Mutating a nanobody against amino-acid acetyltransferase

The target was amino-acid acetyltransferase from Gammaproteobacteria: MSRKKFETTRDANADDLPAIIDIIAPLEQAGVLVARNREQLARELHHFTVMEREGMLVALAALYPYKKVGDEHPSIGEIACITTHPDYRNGSRASDLLAIIEAKAKRENIDTLFVLTTQTSHWFIERGFREGELSELPEQKKALYNYQRQSKVFLKKIGAE

The starting nanobody, numbered sequentially along its chain, was: QVQLQESGGGLVQAGDSLRLSCTTSGSTFSRLAFGWFRQAPGEEREFGASITRRGITLYADSVKGRFTISRDNAKNTVYLQMNSLKAEDTAVYYCAAGDDFGFGIAEFYRYWGQGTQVTVSS

Co-folded model of the target and the binder:
Amino acid sequence: MSRKKFETTRDANADDLPAIIDIIAPLEQAGVLVARNREQLARELHHFTVMEREGMLVALAALYPYKKVGDEHPSIGEIACITTHPDYRNGSRASDLLAIIEAKAKRENIDTLFVLTTQTSHWFIERGFREGELSELPEQKKALYNYQRQSKVFLKKIGAE
Amino acid sequence: QVQLQESGGGLVQAGDSLRLSCTTSGSTFSRLAFGWFRQAPGEEREFGASITRRGITLYADSVKGRFTISRDNAKNTVYLQMNSLKAEDTAVYYCAAGDDFGFGIAEFYRYWGQGTQVTVSS
């Protein structure tokens, strides 16, 4: 209850860039997040969802859209960069953010979500994702797949079931 | 099923050092990431330190430079070396294990120990 009174979830905007960098840069430097060019990050801010508490960003994640072969509109979404502010790592903010992003994806007519991880992700499995194959990725993502990281693919069908 | 057992807690003076240990059961230790969390009375549980399967570490600002997390895969044990202890470090310390992503985010850890009390007196 008290968390919901003081926290809102919204799309990121340009003013959020410094705070997003502050949250992700230490993780990029440690090698736990894929490093992002800052110009590219600035162009991609509209793909980010942020949780804000009293003017501070406390959690963030991205949803990148992809088309299926032959489609004119994106219907596949990649979830990336789920993380929280260092002082807000307790609680359920990552789960809450995933649910919010799933609802956003449904509103944007995305019917399939995927995530790439370097390890088995029991957290995603408990939330309805299944381990899948490289062949299930969007073609654009298959072409960029980094075999050196040996990422695992997890997928979840959403939409009209 | 992974079971975690913390040890090494106790009563110490401010400025002292203390090393906590967390031992796991079973053969899955090398596939897990670990974290140390702490909870003072009346407070929310807070992140202290984490270590990935490959040994990458992350620390809360409040302990950075004073605490060191490490792992010994041969002994199925994770350590928290705590130096220059302060009264505000008084808490129950929990070992946790799970996936690497989330980088110390409590909800990503599937397995939790029962905790060990650390008390730092002035």
């Amino acid at each position: 209850m008290s968390r919901k009174k003081f926290e809102t979830t919204r799309d990121a905007n340009a003013d959020d860039l410094p705070a997003i960098i502050d949250i992700i840069a230490p993780l990029e430097q440690a090698g736990v997040l894929v490093a992002r060019n800052r110009e590219q990050l600035a162009r991609e801010l509209h793909h980010f969802t942020v949780m804000e508490r009293e003017g501070m960003l406390v959690a963030l994640a991205a949803l990148y859209p992809y088309k299926k072969v032959g489609d004119e509109h994106p219907s596949i979404g990649e979830i990336a960069c789920i993380t929280t502010h260092p002082d807000y790592r307790n609680g359920s903010r990552a789960s809450d953010l995933l649910a919010i992003i799933e609802a956003k994806a449904k509103r944007e007519n995305i019917d399939t979500l995927f995530v790439l991880t370097t390890q088995t992700s029991h957290w995603f499995i408990e939330r309805g994702f299944r381990e899948g194959e490289l062949s299930e990725l969007p073609e654009q993502k298959k072409a960029l797949y980094n075999y050196q990281r040996q990422s695992k693919v997890f997928l979840k069908k959403i939409g009209a079931e | 099923q992974v079971q975690l057992q913390e040890s090494g807690g106790g009563l110490v003076q401010a400025g002292d050092s203390l090393r906590l240990s967390c031992t796991t059961s079973g053969s899955t230790f090398s596939r897990l990431a670990f974290g140390w969390f702490r909870q003072a009375p009346g407070e929310e549980r807070e992140f202290g330190a984490s270590i990935t399967r490959r040994g990458i570490t992350l620390y809360a600002d409040s302990v950075k430079g004073r605490f060191t997390i490490s792992r010994d895969n041969a002994k199925n044990t994770v350590y928290l070396q705590m130096n220059s202890l302060k009264a505000e470090d008084t808490a129950v310390y929990y070992c946790a294990a799970g996936d690497d992503f989330g980088f110390g985010i409590a909800e990503f850890y599937r397995y939790w120990g029962q905790g060990t009390q650390v008390t730092v007196s002035s």

All structures and effects on binding here were computed from a model's assessment of the interface, not measured.

With D100N, in the nanobody's CDR3, the interface was rated as likely worse than that of the starting parent. The aspartate had rested against target Q119, whereas the neutral asparagine touched and hydrogen-bonded to target S121. The new bond apparently did not compensate for losing the charge or the old contact, and D100 was kept.

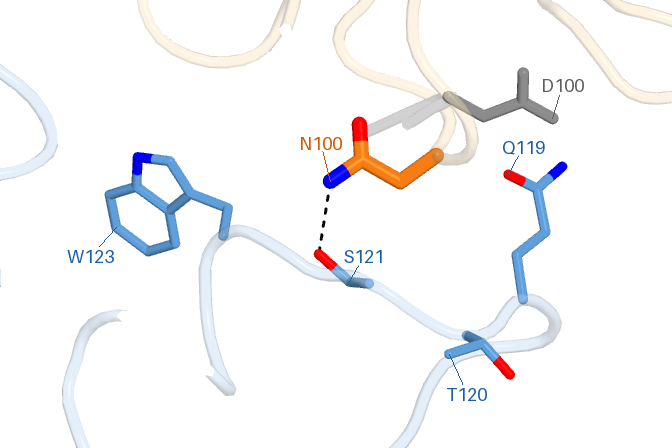
D100N is shown with the old side chain in gray, the new one in orange, and target Q119, T120, S121 and W123 in blue. In every panel, a dashed line is a polar contact in that particular model; the text goes by what most predictions agree on, which may be fewer bonds.

With L32Q+I56G present, the binder's hold was predicted to tighten. In CDR1, Q32 grazed target Q119 where leucine had made no steady contact, and neighboring R31 gained a backbone hydrogen bond to the same residue. In CDR2, glycine gave up most of the isoleucine's packing against target A30. Neither mutation could be credited alone, and the double mutant became the parent.

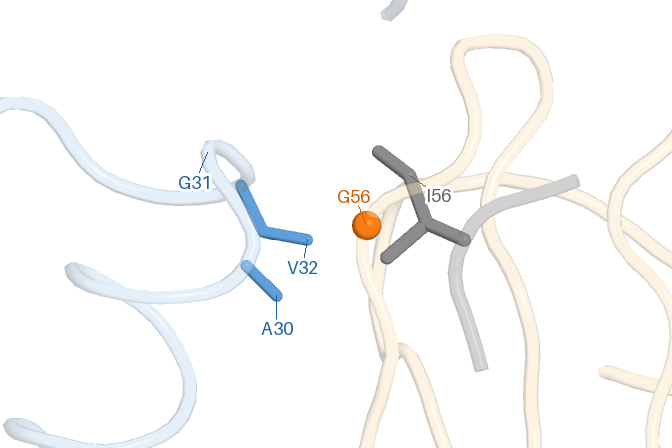
I56G is shown beside target A30, G31 and V32.

D99Y+G102L made the nanobody bind far worse in the prediction, and the parent was retained. In CDR3, D99 had lightly touched target Q119 and S121, and G102 had grazed target I82. The mutant could not be placed reliably, perhaps because the loop lacked room for the added bulk.

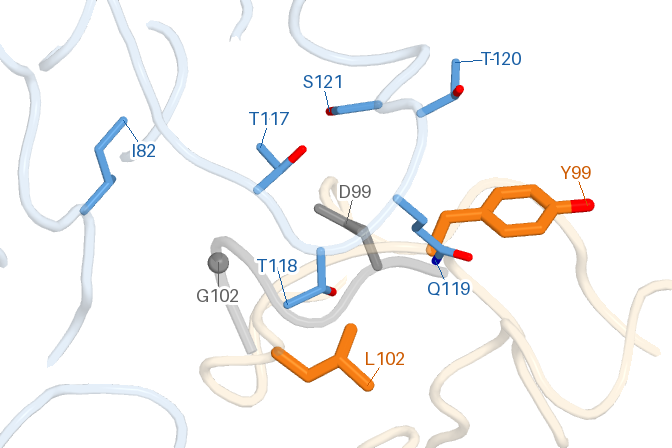
D99Y+G102L is laid onto the parent's pose near target I82, Q119 and S121.

As for G98S+G102Y, the binder ended up with far worse predicted binding, and both mutations were dropped. The backbone of G98 had hydrogen-bonded to target Q119, while G102 lay just within reach of target I82. No dependable pose emerged. Glycine permits tight turns and close approaches, which CDR3 may have needed at either position.

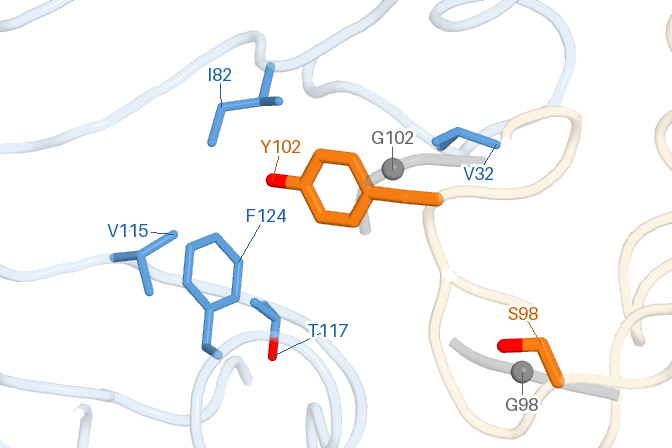
G98S+G102Y is shown with target V32, I82, V115, T117 and F124.

The interface with G56K+I105W was judged likely to be far worse than the parent's, so the parent stayed. G56 had only brushed target A30, but I105 in CDR3 had nestled against target T83 and T84. Tryptophan may have been too large there, although the lack of a credible pose and the accompanying lysine left the cause open.

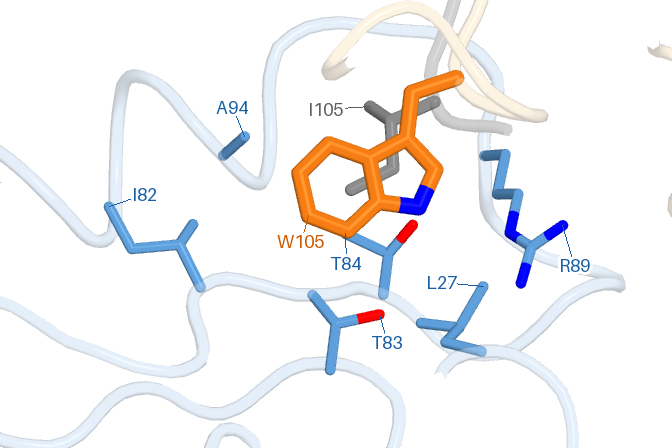
I105W is shown among target L27, T83, T84 and R89.

Given G98T+R110A, the binder's grip was expected to loosen greatly, and the pair was discarded. In CDR3, R110 had lain against target H122 and formed a salt bridge with target E126, which alanine cannot do. Threonine also put a branched side chain where the G98 backbone had bonded to target Q119. Either change could explain why no convincing complex was found.

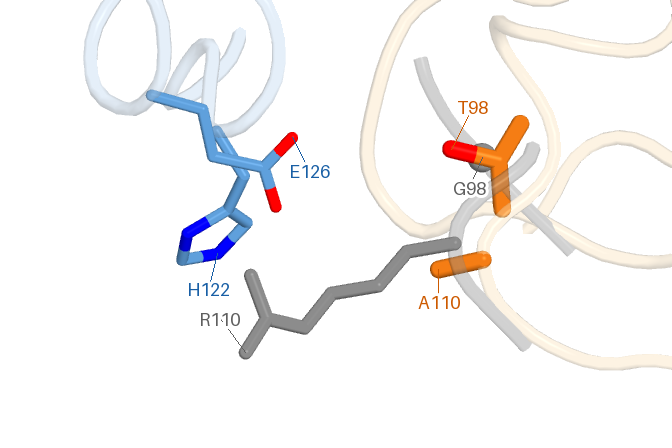
G98T+R110A is shown with target H122 and E126.

F108L, alone in CDR3, made modelled binding far worse. Phenylalanine had packed against target A94 and W123, while the smaller leucine reached only W123. Framework E44 and R45 gained hydrogen bonds to target N90, but binder D61 came close to the like charge of target D87. The aromatic ring seemed to fill this patch better, and F108 stayed.

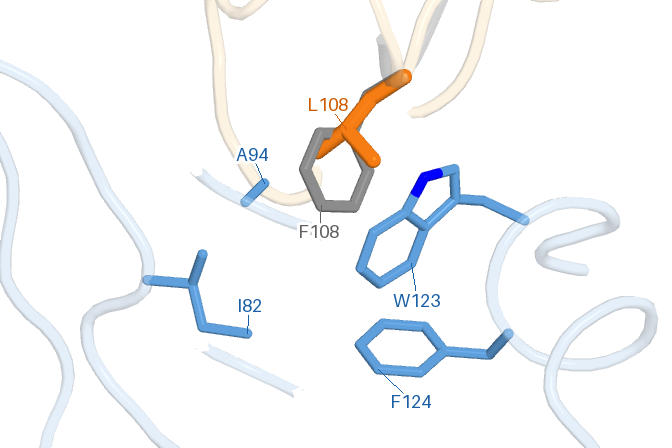
F108L is shown against target I82, A94, W123 and F124.

With R31D+R110K, the nanobody came out binding better in the prediction. Both positions kept their contacts: D31 made the backbone hydrogen bond to target Q119, and K110 preserved the packing against target H122 and the salt bridge with target E126. Elsewhere, binder D100 gained a backbone hydrogen bond to target Q119, and binder F103 reached target A30. The pair was carried forward as the new parent.

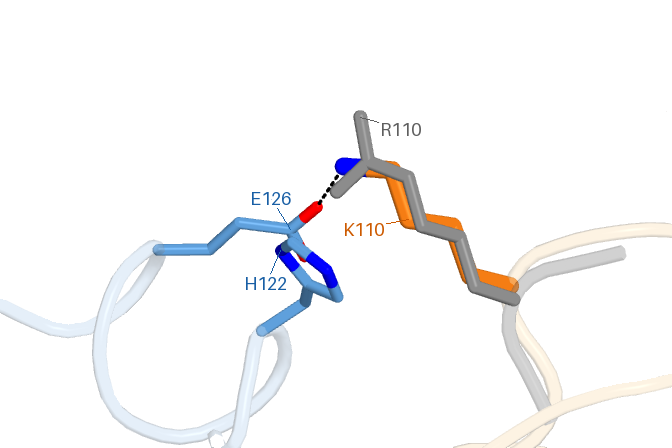
R110K is shown beside target H122 and E126.

For F101M, in CDR3, the computed interface was likely worse than the parent's. Methionine still met target F124, and binder L58 gained contact with target P26, but binder D31 and G98 lost their backbone hydrogen bonds to target Q119. The rigid ring may have steadied the surrounding loops better than a flexible chain, and F101 was retained.

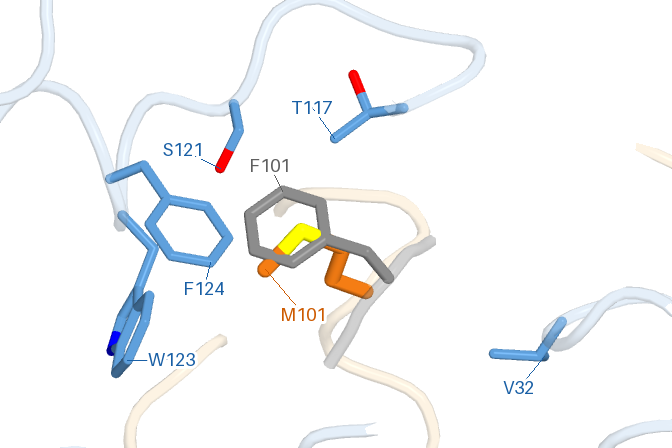
F101M is shown with target T117, S121, W123 and F124.

Once F103V+I105Q was introduced into CDR3, the predicted hold loosened sharply, and the mutant was set aside. F103 had spanned target L27, A30 and V32, whereas valine reached only V32. Q105 kept the contacts with target T83 and T84, adding a hydrogen bond to T84 and packing against target R89. Binder E107, however, lost contact with target G91 and its bond to the backbone of target R93. Reduced hydrophobic coverage plausibly contributed to the decline.

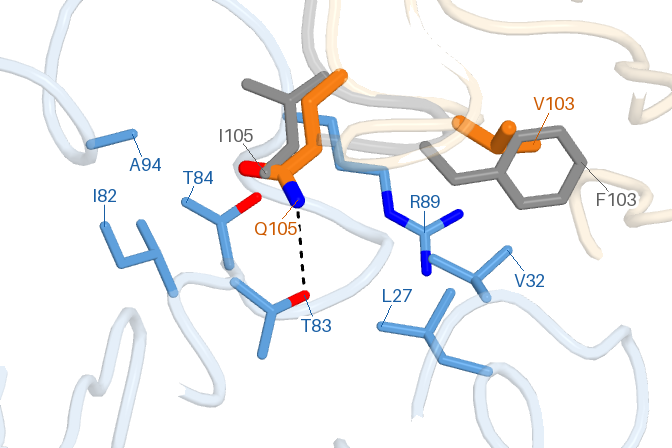
F103V+I105Q is shown with target L27, V32, T83, T84 and R89.

R53S, in CDR2, improved predicted binding and gave the next parent. Arginine had hydrogen-bonded to target T118 and leaned on target Q119, while serine both touched and bonded to Q119. Binder D99 gained hydrogen bonds to the backbone of target H122 and W123, and binder F103 reached target P26. The smaller residue may have let the nanobody settle differently, outweighing the loss of backbone bonds from D31 and G98 to target Q119 and of packing between L58 and target R89.

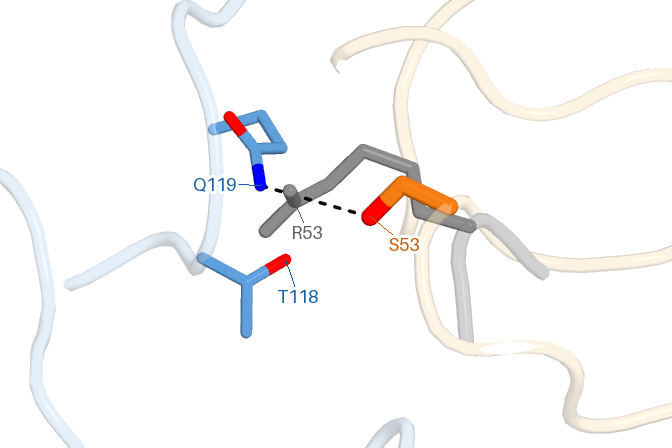
R53S is shown beside target T118 and Q119.

As for D31R, which restored the original CDR1 residue, computed binding ended up far worse. Aspartate had packed against target Q119. Arginine made a backbone hydrogen bond there but brought its positive charge near target K152, suggesting repulsion. Binder S53 also lost its contacts with target Q119, and binder F101 traded target S121 for I82 and V115. D31 was kept.

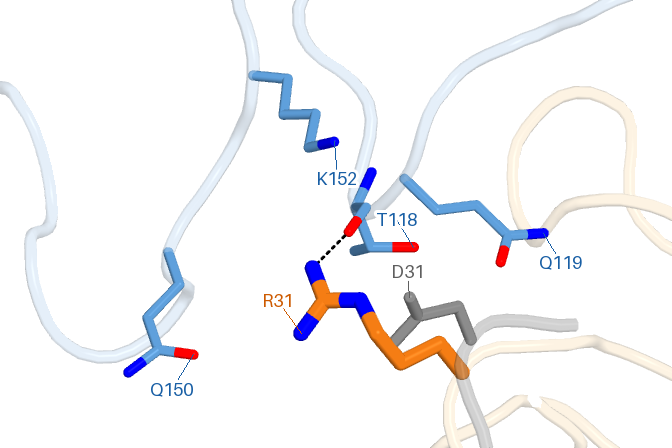
D31R is shown near target T118, Q119, Q150 and K152.

The I105W+E107H interface was rated as likely far worse than the parent's, and neither mutation was kept. In CDR3, E107 had hydrogen-bonded to the backbone of target R93, A94 and S95 and to the S95 side chain. A carboxylate suits such a cluster of donors, which histidine would struggle to satisfy. Tryptophan may also have crowded target T83 and T84, but there was no trustworthy pose to check.

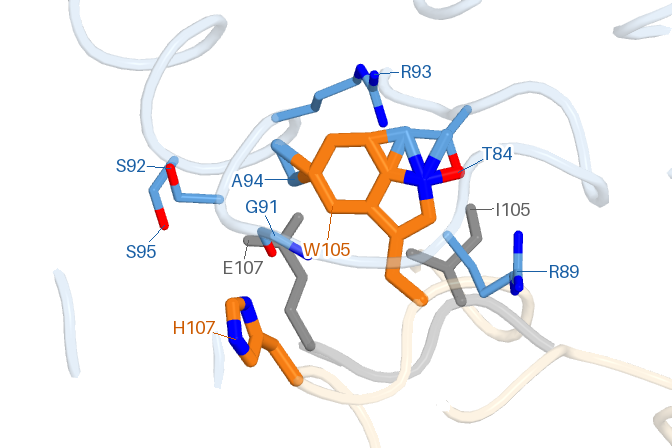
I105W+E107H is shown with target T84, R89, R93, A94 and S95.

With G56L+F108S in place, the hold was expected to weaken greatly, and the parent stood. The model found no reliable placement. G56 had scarcely met target A30, while serine removed the ring that had covered target A94 and W123. That loss echoed F108L, though L56 could have contributed.

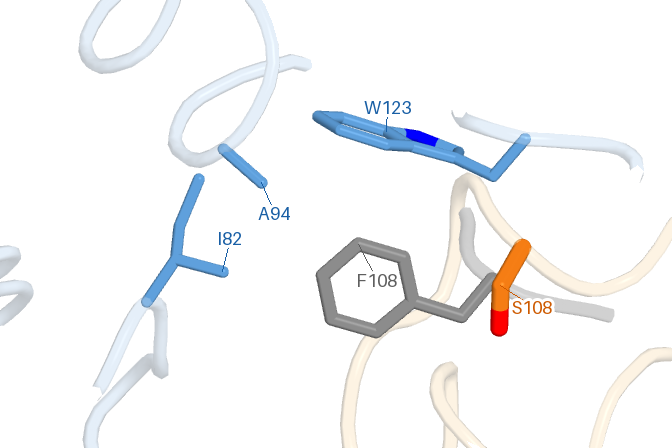
F108S is shown against target I82, A94 and W123.

G104E+E107Q made the nanobody a far worse predicted binder and was not carried forward. The pose changed: G104 had skimmed target R89, whereas E104 lay against target Q119. Q107 made a backbone hydrogen bond to target R89 in place of the glutamate's network at target R93 through S95. Losing that charge, or adding one at the CDR3 glycine, may have displaced the loop.

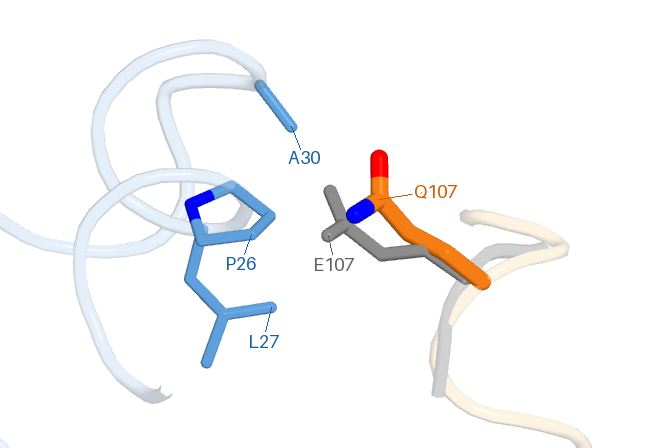
E107Q is shown near target P26, L27 and A30, with the parent laid onto the new pose.

With D99S+I105Y, the binder ended up far worse in the prediction and lacked a dependable pose, leaving the parent unchanged. D99 had bonded to target S121 and the backbone of target H122 and W123, a network that serine may have been too short to maintain. Tyrosine, like tryptophan, may have fitted poorly where isoleucine met target T83 and T84.

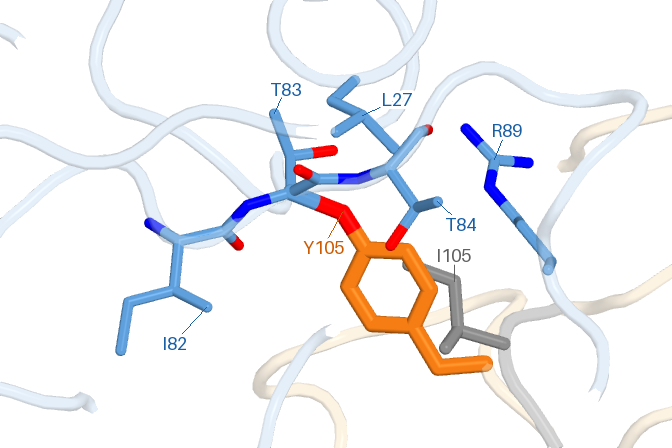
I105Y is shown among target L27, I82, T83, T84 and R89.

The best design carried R31D+L32Q+R53S+I56G+R110K, had a confidently modelled interface, and was predicted to bind far better than the start: QVQLQESGGGLVQAGDSLRLSCTTSGSTFSDQAFGWFRQAPGEEREFGASITSRGGTLYADSVKGRFTISRDNAKNTVYLQMNSLKAEDTAVYYCAAGDDFGFGIAEFYKYWGQGTQVTVSS

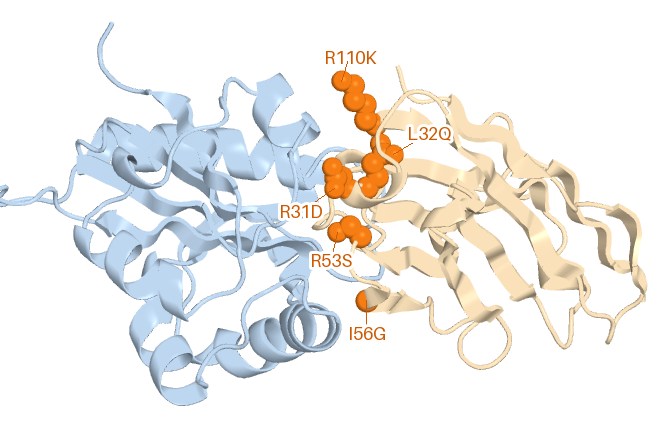
The final complex is shown with the target in pale blue, the binder in pale orange, and side chains that differ from the start as orange spheres.

The predictions favored an interface carried mainly by CDR3. Its hydrophobic contacts came from F101 against target T117, W123 and F124, F103 across target P26, L27, A30 and V32, I105 against target T83 and T84, and F108 on target A94 and W123. Single mutants supported aromatic rings at 101 and 108, while the evidence at 103 and 105 came only from pairs. Among polar residues, the favored design used acidic D99 and E107 to engage the target backbone, and a positive side chain at 110 to meet target E126.

Outside CDR3, the predictions preferred aspartate at binder position 31 and serine at 53 over arginine, both beside target Q119. They disfavored asparagine at 100 and a positive charge near target K152. With the caution due to paired mutations, they also argued against replacing the binder's glycines at 98, 102 and 104, putting a large aromatic at 105, or removing the charges at 99, 107 and 110.